Interviewer: The target is a DUF6908 domain-containing protein from Gammaproteobacteria, possibly a single domain of it: MKTVFEKNYDLMVKLGIILEDNTVPSYRKSISSGVMDLVVERNELTDGFNDQKCIGFSIAHYFVQCGDLCSDPIMEILYYPDTNMVEAYSFEMSLPPMYEVVYPLPGKVNVKAKKSQNSFLHSWLNNLVAQGHGVKWEDRSAAA

The starting binder is an antibody Fv: VH: EVQLQESGPSLVKPSQTLSLTCSVTGDRVLFRSWSWIRKFPGNKLEYMGYINILGGTNYHPSLKSRISITRDTSKNQHYLQLSSVTTEDTATYYCANSKGIYWGEGTLVTVSA VL: DIVLTQSPATLSVTPGDSVSLSCRASQSVGTDLHWYQQKSHESPRLLIKYVDVLMSGIPSRFSGSGSGTDFTLSINSVETEDFGMYFCQQKYKLPYTFGGGTKLEIK

Computed backbone of the complex, before any changes:
Amino acid sequence: MKTVFEKNYDLMVKLGIILEDNTVPSYRKSISSGVMDLVVERNELTDGFNDQKCIGFSIAHYFVQCGDLCSDPIMEILYYPDTNMVEAYSFEMSLPPMYEVVYPLPGKVNVKAKKSQNSFLHSWLNNLVAQGHGVKWEDRSAAA
Amino acid sequence: EVQLQESGPSLVKPSQTLSLTCSVTGDRVLFRSWSWIRKFPGNKLEYMGYINILGGTNYHPSLKSRISITRDTSKNQHYLQLSSVTTEDTATYYCANSKGIYWGEGTLVTVSA
Amino acid sequence: DIVLTQSPATLSVTPGDSVSLSCRASQSVGTDLHWYQQKSHESPRLLIKYVDVLMSGIPSRFSGSGSGTDFTLSINSVETEDFGMYFCQQKYKLPYTFGGGTKLEIK
């Protein structure tokens, strides 16, 4: 029986957020007709969290309000390549302003946030699959 | 509106430790990776290192023995310490978020006897 | 360390001209190449991330291209507010490095 962390990993591979070679692209945008684009962006390497190799990245829907780039939402994700698991690190929205982190201090965990954010992530990833995300990616070819 | 402001001494003697504070408003230090960059006389930029969202650090190899980047999430600040400075450490020091979207104004630090 | 070589060191132009600034990497950086502008007495400003992704609020006259080792920042019809220093940065491999810069100046 798979945990939510393993199920979320599987969904991210299915969506092309985590590639089959266990890498995360630096920046990708998934486009699906009639829904918000999904932006995936790898952040700084986060090796050594809990003595495990991990890769940090964000997934987000963005919109523009009054000239400002806003999120609805953005989540920071920790990916553990050695065990093929992902977990939510944080959830953020611009409207209403919301910020929540799972690990607020070294050695501390907000257990309620961990449960709710990973459950939300699971629902959100399933919704992205249903919306047709992960099929059409914005073309990033660049020539000298 | 996100704002970063460096603070600390503008003059440091050789062999001392340079200590700088970056104060952040409009964002939370806990949620981002934060970087220090310096600009030498002659417009040469050097990426000094970062502290990531998990508190892990990575430093330029030439600075590894002398540099420390830390954070205090309760004060919403992050810090640079550079020990055993020489006149070659004279530069304008910037704090920035690691994505490079927000930068402090920069602070000139002169290392002189 | 990955060395980024920017050319020319100085580019003198009249407003309205179109220009291209070059950044060449000593080894491949994929698409992890970013462009900054720094005007006198200001902090660096990120213009373009990942070669060609224009940052919010940056005028569309700026564009980027390239991959691997050769990258170009283009400014279509330079305006007076565009004069200053331009730096490329790679974030492919630690330590992250900047180019030496190109000064864009009037005339």

Where is the site?

Designer: It spans strands and loops, mixing acidic Glu41, Glu44 and Glu92 with aromatic and hydrophobic residues such as Tyr27, Phe49, Tyr89 and Val101, plus basic Arg140. All structures and outcomes here are computed, not measured. Binder residues are marked HC or LC, for heavy or light chain, and unmarked residues are the target's. Numbering is sequential along each chain.

Interviewer: What does HC Ile53Met do?

Designer: This CDR-H2 isoleucine rests against Tyr89 and hydrogen-bonds to it through its backbone. The edit is a predicted gain, so the variant becomes the parent, the base for further edits. Methionine keeps those contacts and reaches Asn43, Leu45 and Glu76, while HC Asn52 engages Glu44. A longer, unbranched side chain probably follows this surface better.

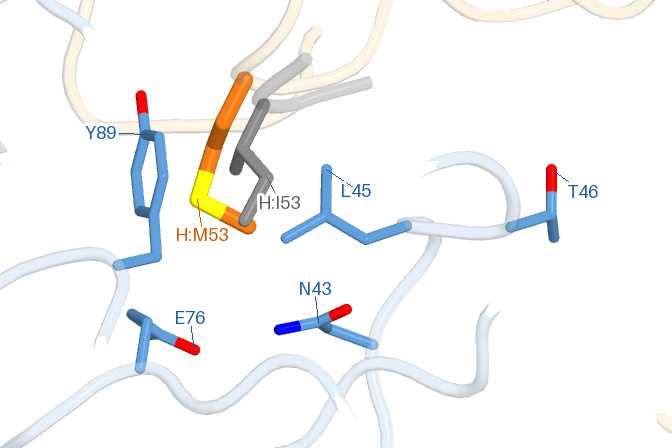
HC Ile53Met is shown with the old side chain gray, the new one orange, and target Asn43, Leu45, Thr46, Glu76 and Tyr89 blue. These views use one predicted model apiece and draw its polar contacts as dashes; the text follows the consensus of the predictions, so the two can differ.

Interviewer: And HC Tyr50Asn?

Designer: The tyrosine, also in CDR-H2, lies against Glu44. Replacing it is expected to hurt, so the parent stays. Asparagine only grazes Glu44, and HC Asn52 loses its hold there. The ring may support its neighbor as well as covering the target.

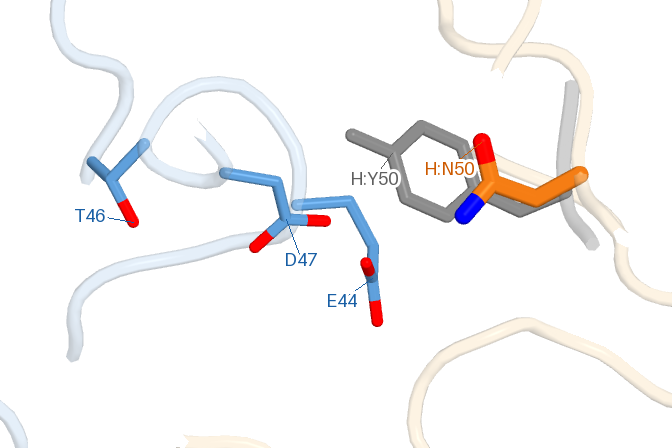
HC Tyr50Asn is shown with target Glu44, Thr46 and Asp47.

Interviewer: What about HC Ser98Lys?

Designer: This CDR-H3 serine sits against Glu44. Lysine brings a large predicted loss and is dropped. No reliable binding pose emerges, so any explanation is tentative: the charge suits glutamate, but the long side chain may fit poorly.

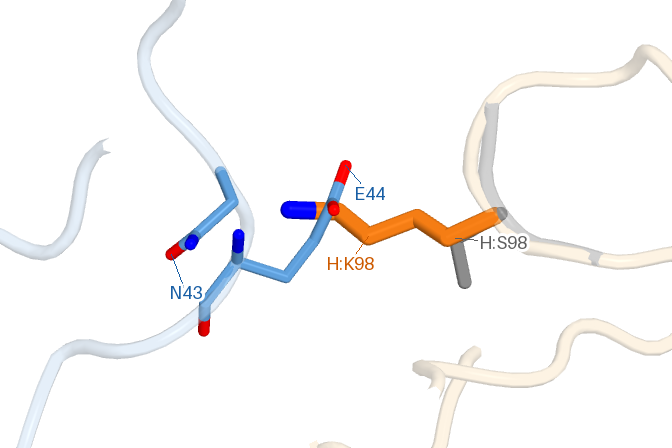
HC Ser98Lys is overlaid on the parent's pose, with target Asn43 and Glu44.

Interviewer: How does HC Ser33Tyr fare?

Designer: The serine, in CDR-H1, just brushes Glu44. Tyrosine is predicted to be severely damaging, and the parent stands. The variant cannot be placed on the target with confidence; perhaps the ring needs more room than there is.

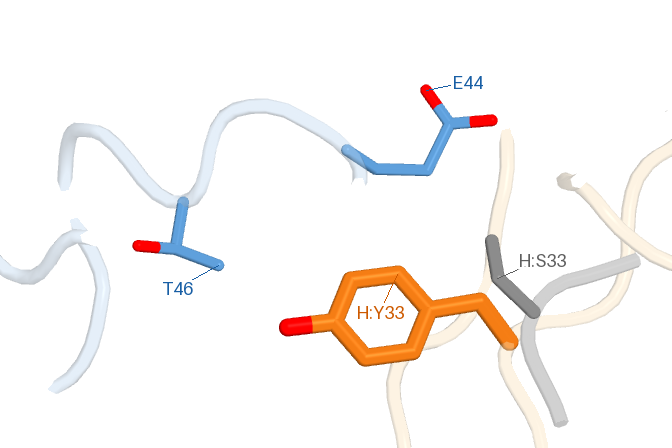
HC Ser33Tyr is shown with target Glu44 and Thr46.

Interviewer: And HC Ser33His/LC Asp52Thr?

Designer: That same serine skims Glu44, while the CDR-L2 aspartate forms a salt bridge with Arg140. The pair is a predicted loss and is set aside. Histidine reaches Asn43 and Leu45, but threonine gives up the bridge for a faint touch on Ala142. The lost charge pairing could be responsible, though so could the histidine's bulk.

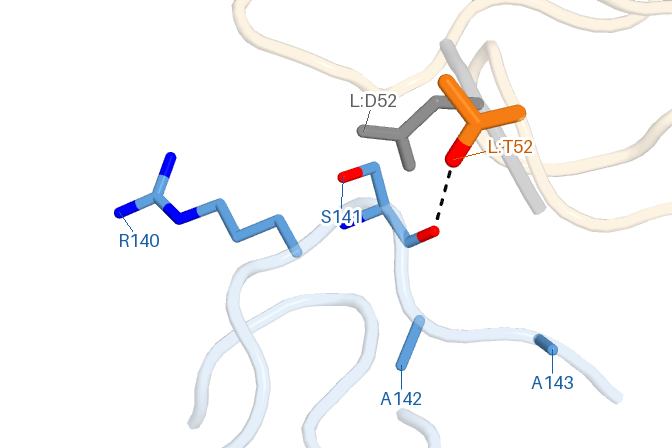
LC Asp52Thr is shown with target Arg140, Ser141, Ala142 and Ala143.

Interviewer: What happens with HC Tyr50Glu/LC Thr31Asn/LC Val53Phe?

Designer: In the parent, the tyrosine meets Glu44, the CDR-L1 threonine grazes Arg140, and the CDR-L2 valine leans on Tyr27. The combination is expected to hurt badly and is not kept. There is no dependable pose to inspect. Repulsion between the new glutamate and Glu44 is plausible, but no edit is isolated.

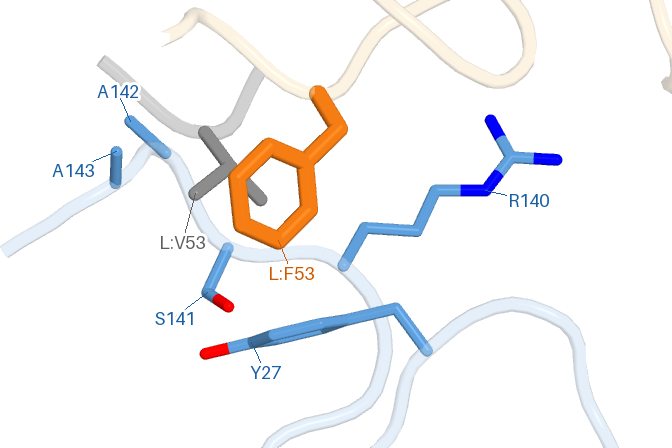
LC Val53Phe is shown with target Tyr27 and Arg140 through Ala143.

Interviewer: What about HC Phe31Met?

Designer: This CDR-H1 phenylalanine covers Tyr99 and Val101. Methionine is predicted to be advantageous and joins the parent. It retains both partners and adds Glu92, while HC Arg28 picks up Tyr99 and HC Leu30 meets Val101. Its flexibility may let the loop settle closer, outweighing contacts lost by HC Ser98 and LC Asp32.

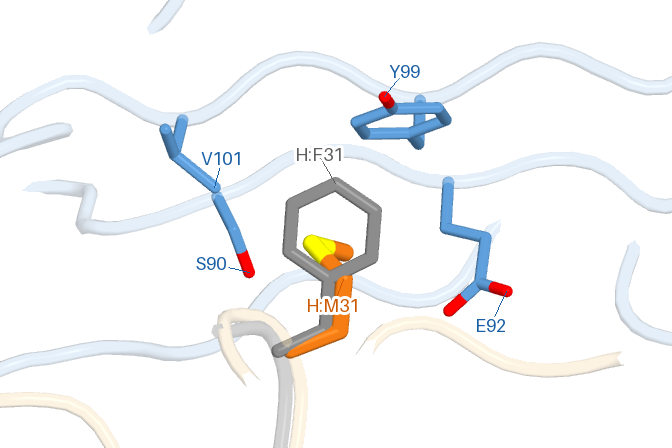
HC Phe31Met is shown with target Ser90, Glu92, Tyr99 and Val101.

Interviewer: How does HC Tyr50Asn fare on this parent?

Designer: The ring still rests on Glu44. Its removal gives a predicted loss, so tyrosine stays. Asparagine finds no stable partner, HC Asn52 lets go of Glu44, and HC Leu30 loses its backbone hydrogen bond to Tyr89. The disturbance seems to spread across loops.

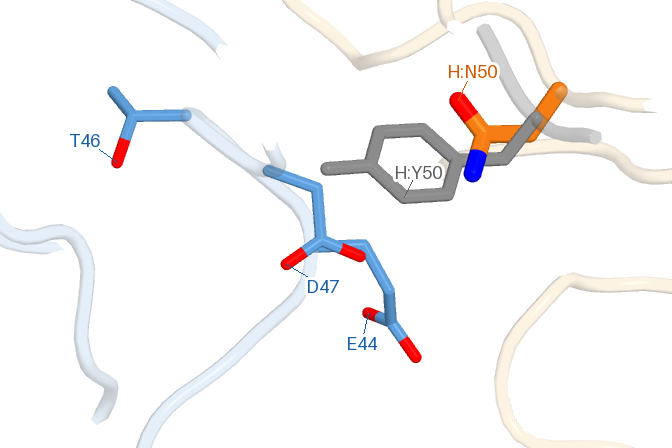
HC Tyr50Asn is shown with target Glu44, Thr46 and Asp47.

Interviewer: And HC Asn52Thr/LC Thr31Phe?

Designer: The CDR-H2 asparagine touches Glu44 and Leu45 and hydrogen-bonds to the Glu44 backbone; LC Thr31 hardly reaches Arg140. Together the edits are expected to help, and both carry forward. HC Thr52 keeps only the Glu44 packing, while LC Phe31 lies against Arg140 and Ala142. HC Ser98 regains Glu44, and LC Asp32 regains its salt bridge to Arg42. Aromatic rings pack well on arginine, which may contribute, but neither edit can be credited alone.

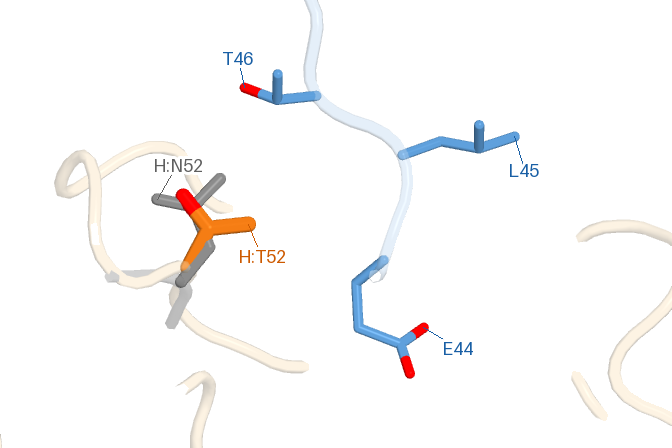
HC Asn52Thr is shown with target Glu44, Leu45 and Thr46.

Interviewer: What does HC Leu54Glu/LC Tyr50Arg do?

Designer: The CDR-H2 leucine nestles among Phe49, Leu78 and Tyr89. The CDR-L2 tyrosine contacts Ser26, Tyr27 and Glu41, with hydrogen bonds to Glu41 and, through its backbone, Arg140. The predicted loss is large, leaving the parent in place. Glutamate loses Phe49. Arginine loses Ser26 and forms a salt bridge with Glu41, but the one from LC Lys49 disappears. Charge in a hydrophobic patch is probably costly, and the new bridge may merely replace an old one.

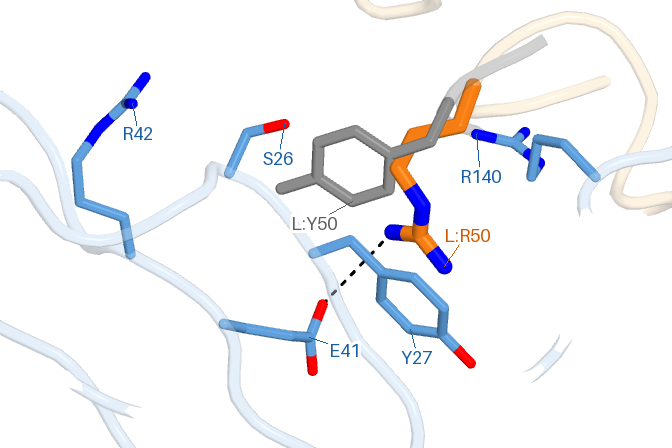
LC Tyr50Arg is shown with target Ser26, Tyr27, Glu41, Arg42 and Arg140.

Interviewer: What about HC Tyr50Asn with HC Thr52 now nearby?

Designer: Tyrosine's partner remains Glu44. The edit is predicted to be damaging and is discarded. Asparagine does hydrogen-bond to Glu44 here, but HC Leu30 again loses its bond to Tyr89. A small polar contact apparently cannot stand in for the ring's packing.

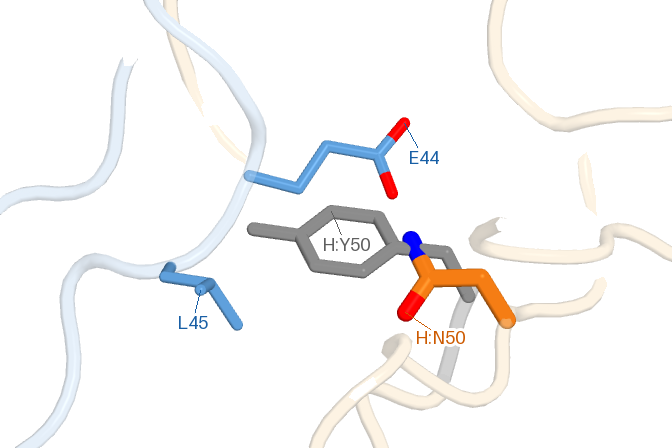
HC Tyr50Asn is shown with target Glu44 and Leu45.

Interviewer: And LC Phe31Tyr/LC Lys91Thr?

Designer: The phenylalanine contacts Arg140 and Ala142, and the CDR-L3 lysine makes a salt bridge with Glu44. The pair is predicted to be tolerated, with no real change, so the parent is retained. Tyrosine keeps Arg140, threonine has no lasting contact, and LC Asp32 gains a hydrogen bond to Ser26. Either the bridge is dispensable or the other changes offset its loss.

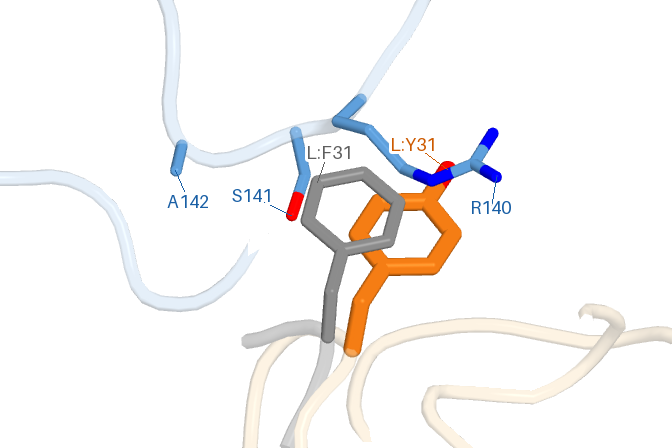
LC Phe31Tyr is shown with target Arg140, Ser141 and Ala142.

Interviewer: What happens with HC Leu30Ala/HC Gly56Phe/HC Ser98Lys?

Designer: The CDR-H1 leucine touches Val101 and bonds to Tyr89 through its backbone, the CDR-H2 glycine has no stable partner, and the serine meets Glu44. This variant is expected to hurt greatly and goes no further. Alanine scarcely reaches Tyr89, although phenylalanine finds Phe49. The new lysine pairs with Glu44 as LC Lys91 loses that bridge. HC Ser98Lys is a suspect, given its earlier result alone, and trimming the leucine may add to the cost.

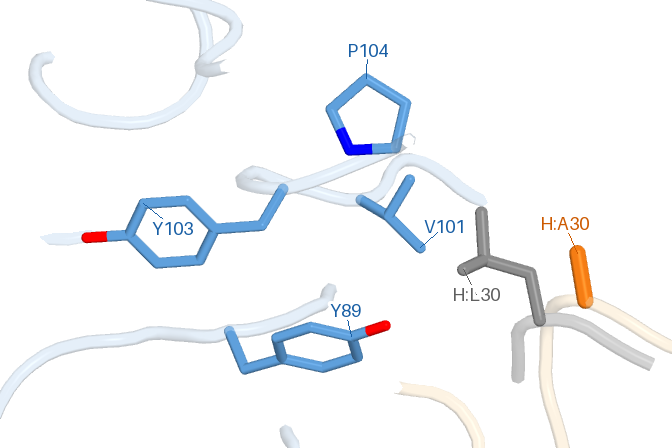
HC Leu30Ala is shown with target Tyr89, Val101, Tyr103 and Pro104.

Interviewer: How about LC Gly30Arg?

Designer: This CDR-L1 glycine makes no consistent target contact. The edit is predicted to be about neutral and is not adopted. Arginine finds no partner either, probably because it lies outside the interface. The bridge from LC Asp32 to Arg42 is lost at little apparent cost.

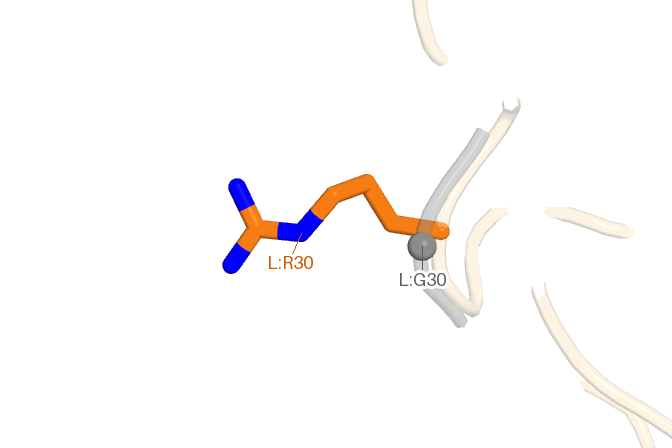
LC Gly30Arg is shown with no target residue near enough to draw.

Interviewer: And HC Ser33Asp/HC Gly56Thr/LC Ser56Pro?

Designer: HC Ser33 brushes Glu44, the glycine is unengaged, and LC Ser56, in CDR-L2, skims Gly67 and Leu69. The result is a predicted gain, and this becomes the parent. Aspartate packs against Glu44 and hydrogen-bonds to its backbone, threonine hydrogen-bonds to Thr46, and proline rests on Leu69. Compact side chains seem to make use of underused positions, though their contributions cannot be separated.

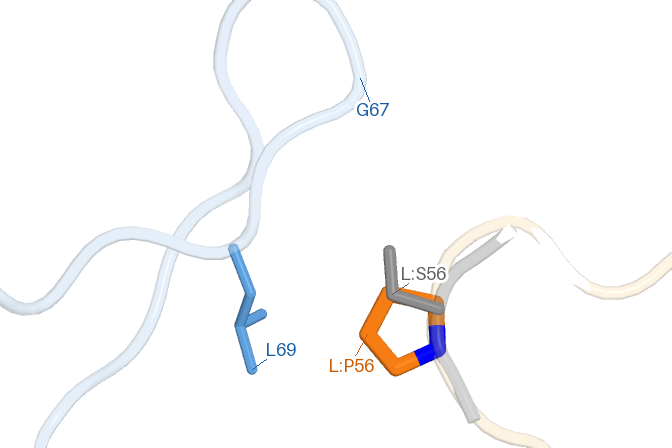
LC Ser56Pro is shown with target Gly67 and Leu69.

Interviewer: Which design is best overall?

Designer: That one, a large predicted gain over the start, with a confidently modelled interface. It carries HC Phe31Met/Ser33Asp/Asn52Thr/Ile53Met/Gly56Thr and LC Thr31Phe/Ser56Pro: VH: EVQLQESGPSLVKPSQTLSLTCSVTGDRVLMRDWSWIRKFPGNKLEYMGYITMLGTTNYHPSLKSRISITRDTSKNQHYLQLSSVTTEDTATYYCANSKGIYWGEGTLVTVSA VL: DIVLTQSPATLSVTPGDSVSLSCRASQSVGFDLHWYQQKSHESPRLLIKYVDVLMPGIPSRFSGSGSGTDFTLSINSVETEDFGMYFCQQKYKLPYTFGGGTKLEIK

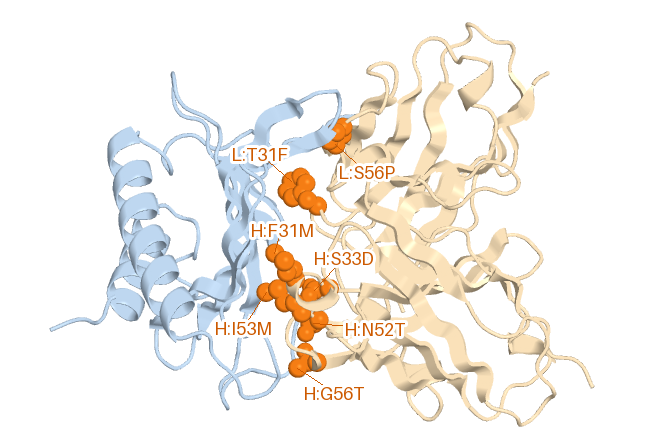
The final complex is shown with the target pale blue, the binder pale orange, and side chains that differ from the start as orange spheres.

Interviewer: What does this target want from a binder?

Designer: The predictions favor flexible hydrophobic side chains over its strands: HC Met31 on Tyr99 and Val101, and HC Met53 on Tyr89, flanked by HC Leu30 and HC Leu54. Around Glu44 and Thr46, they favor the ring of HC Tyr50 and a small HC Ser98, with compact polar residues at HC 33, 52 and 56 supported only in combinations.

The best model also pairs HC Arg32 with Glu92, HC Lys99 and LC Lys49 with Glu41, and LC Asp52 with Arg140. LC Tyr50 covers Tyr27 and Glu41, LC Phe31 lies against Arg140, and LC Pro56 meets Leu69.

The predictions argue against asparagine at HC 50, bulky rings at HC 33, lysine at HC 98 and, less certainly, charge at HC 54. They favor closer packing over adding positive charges beside glutamates that already have partners.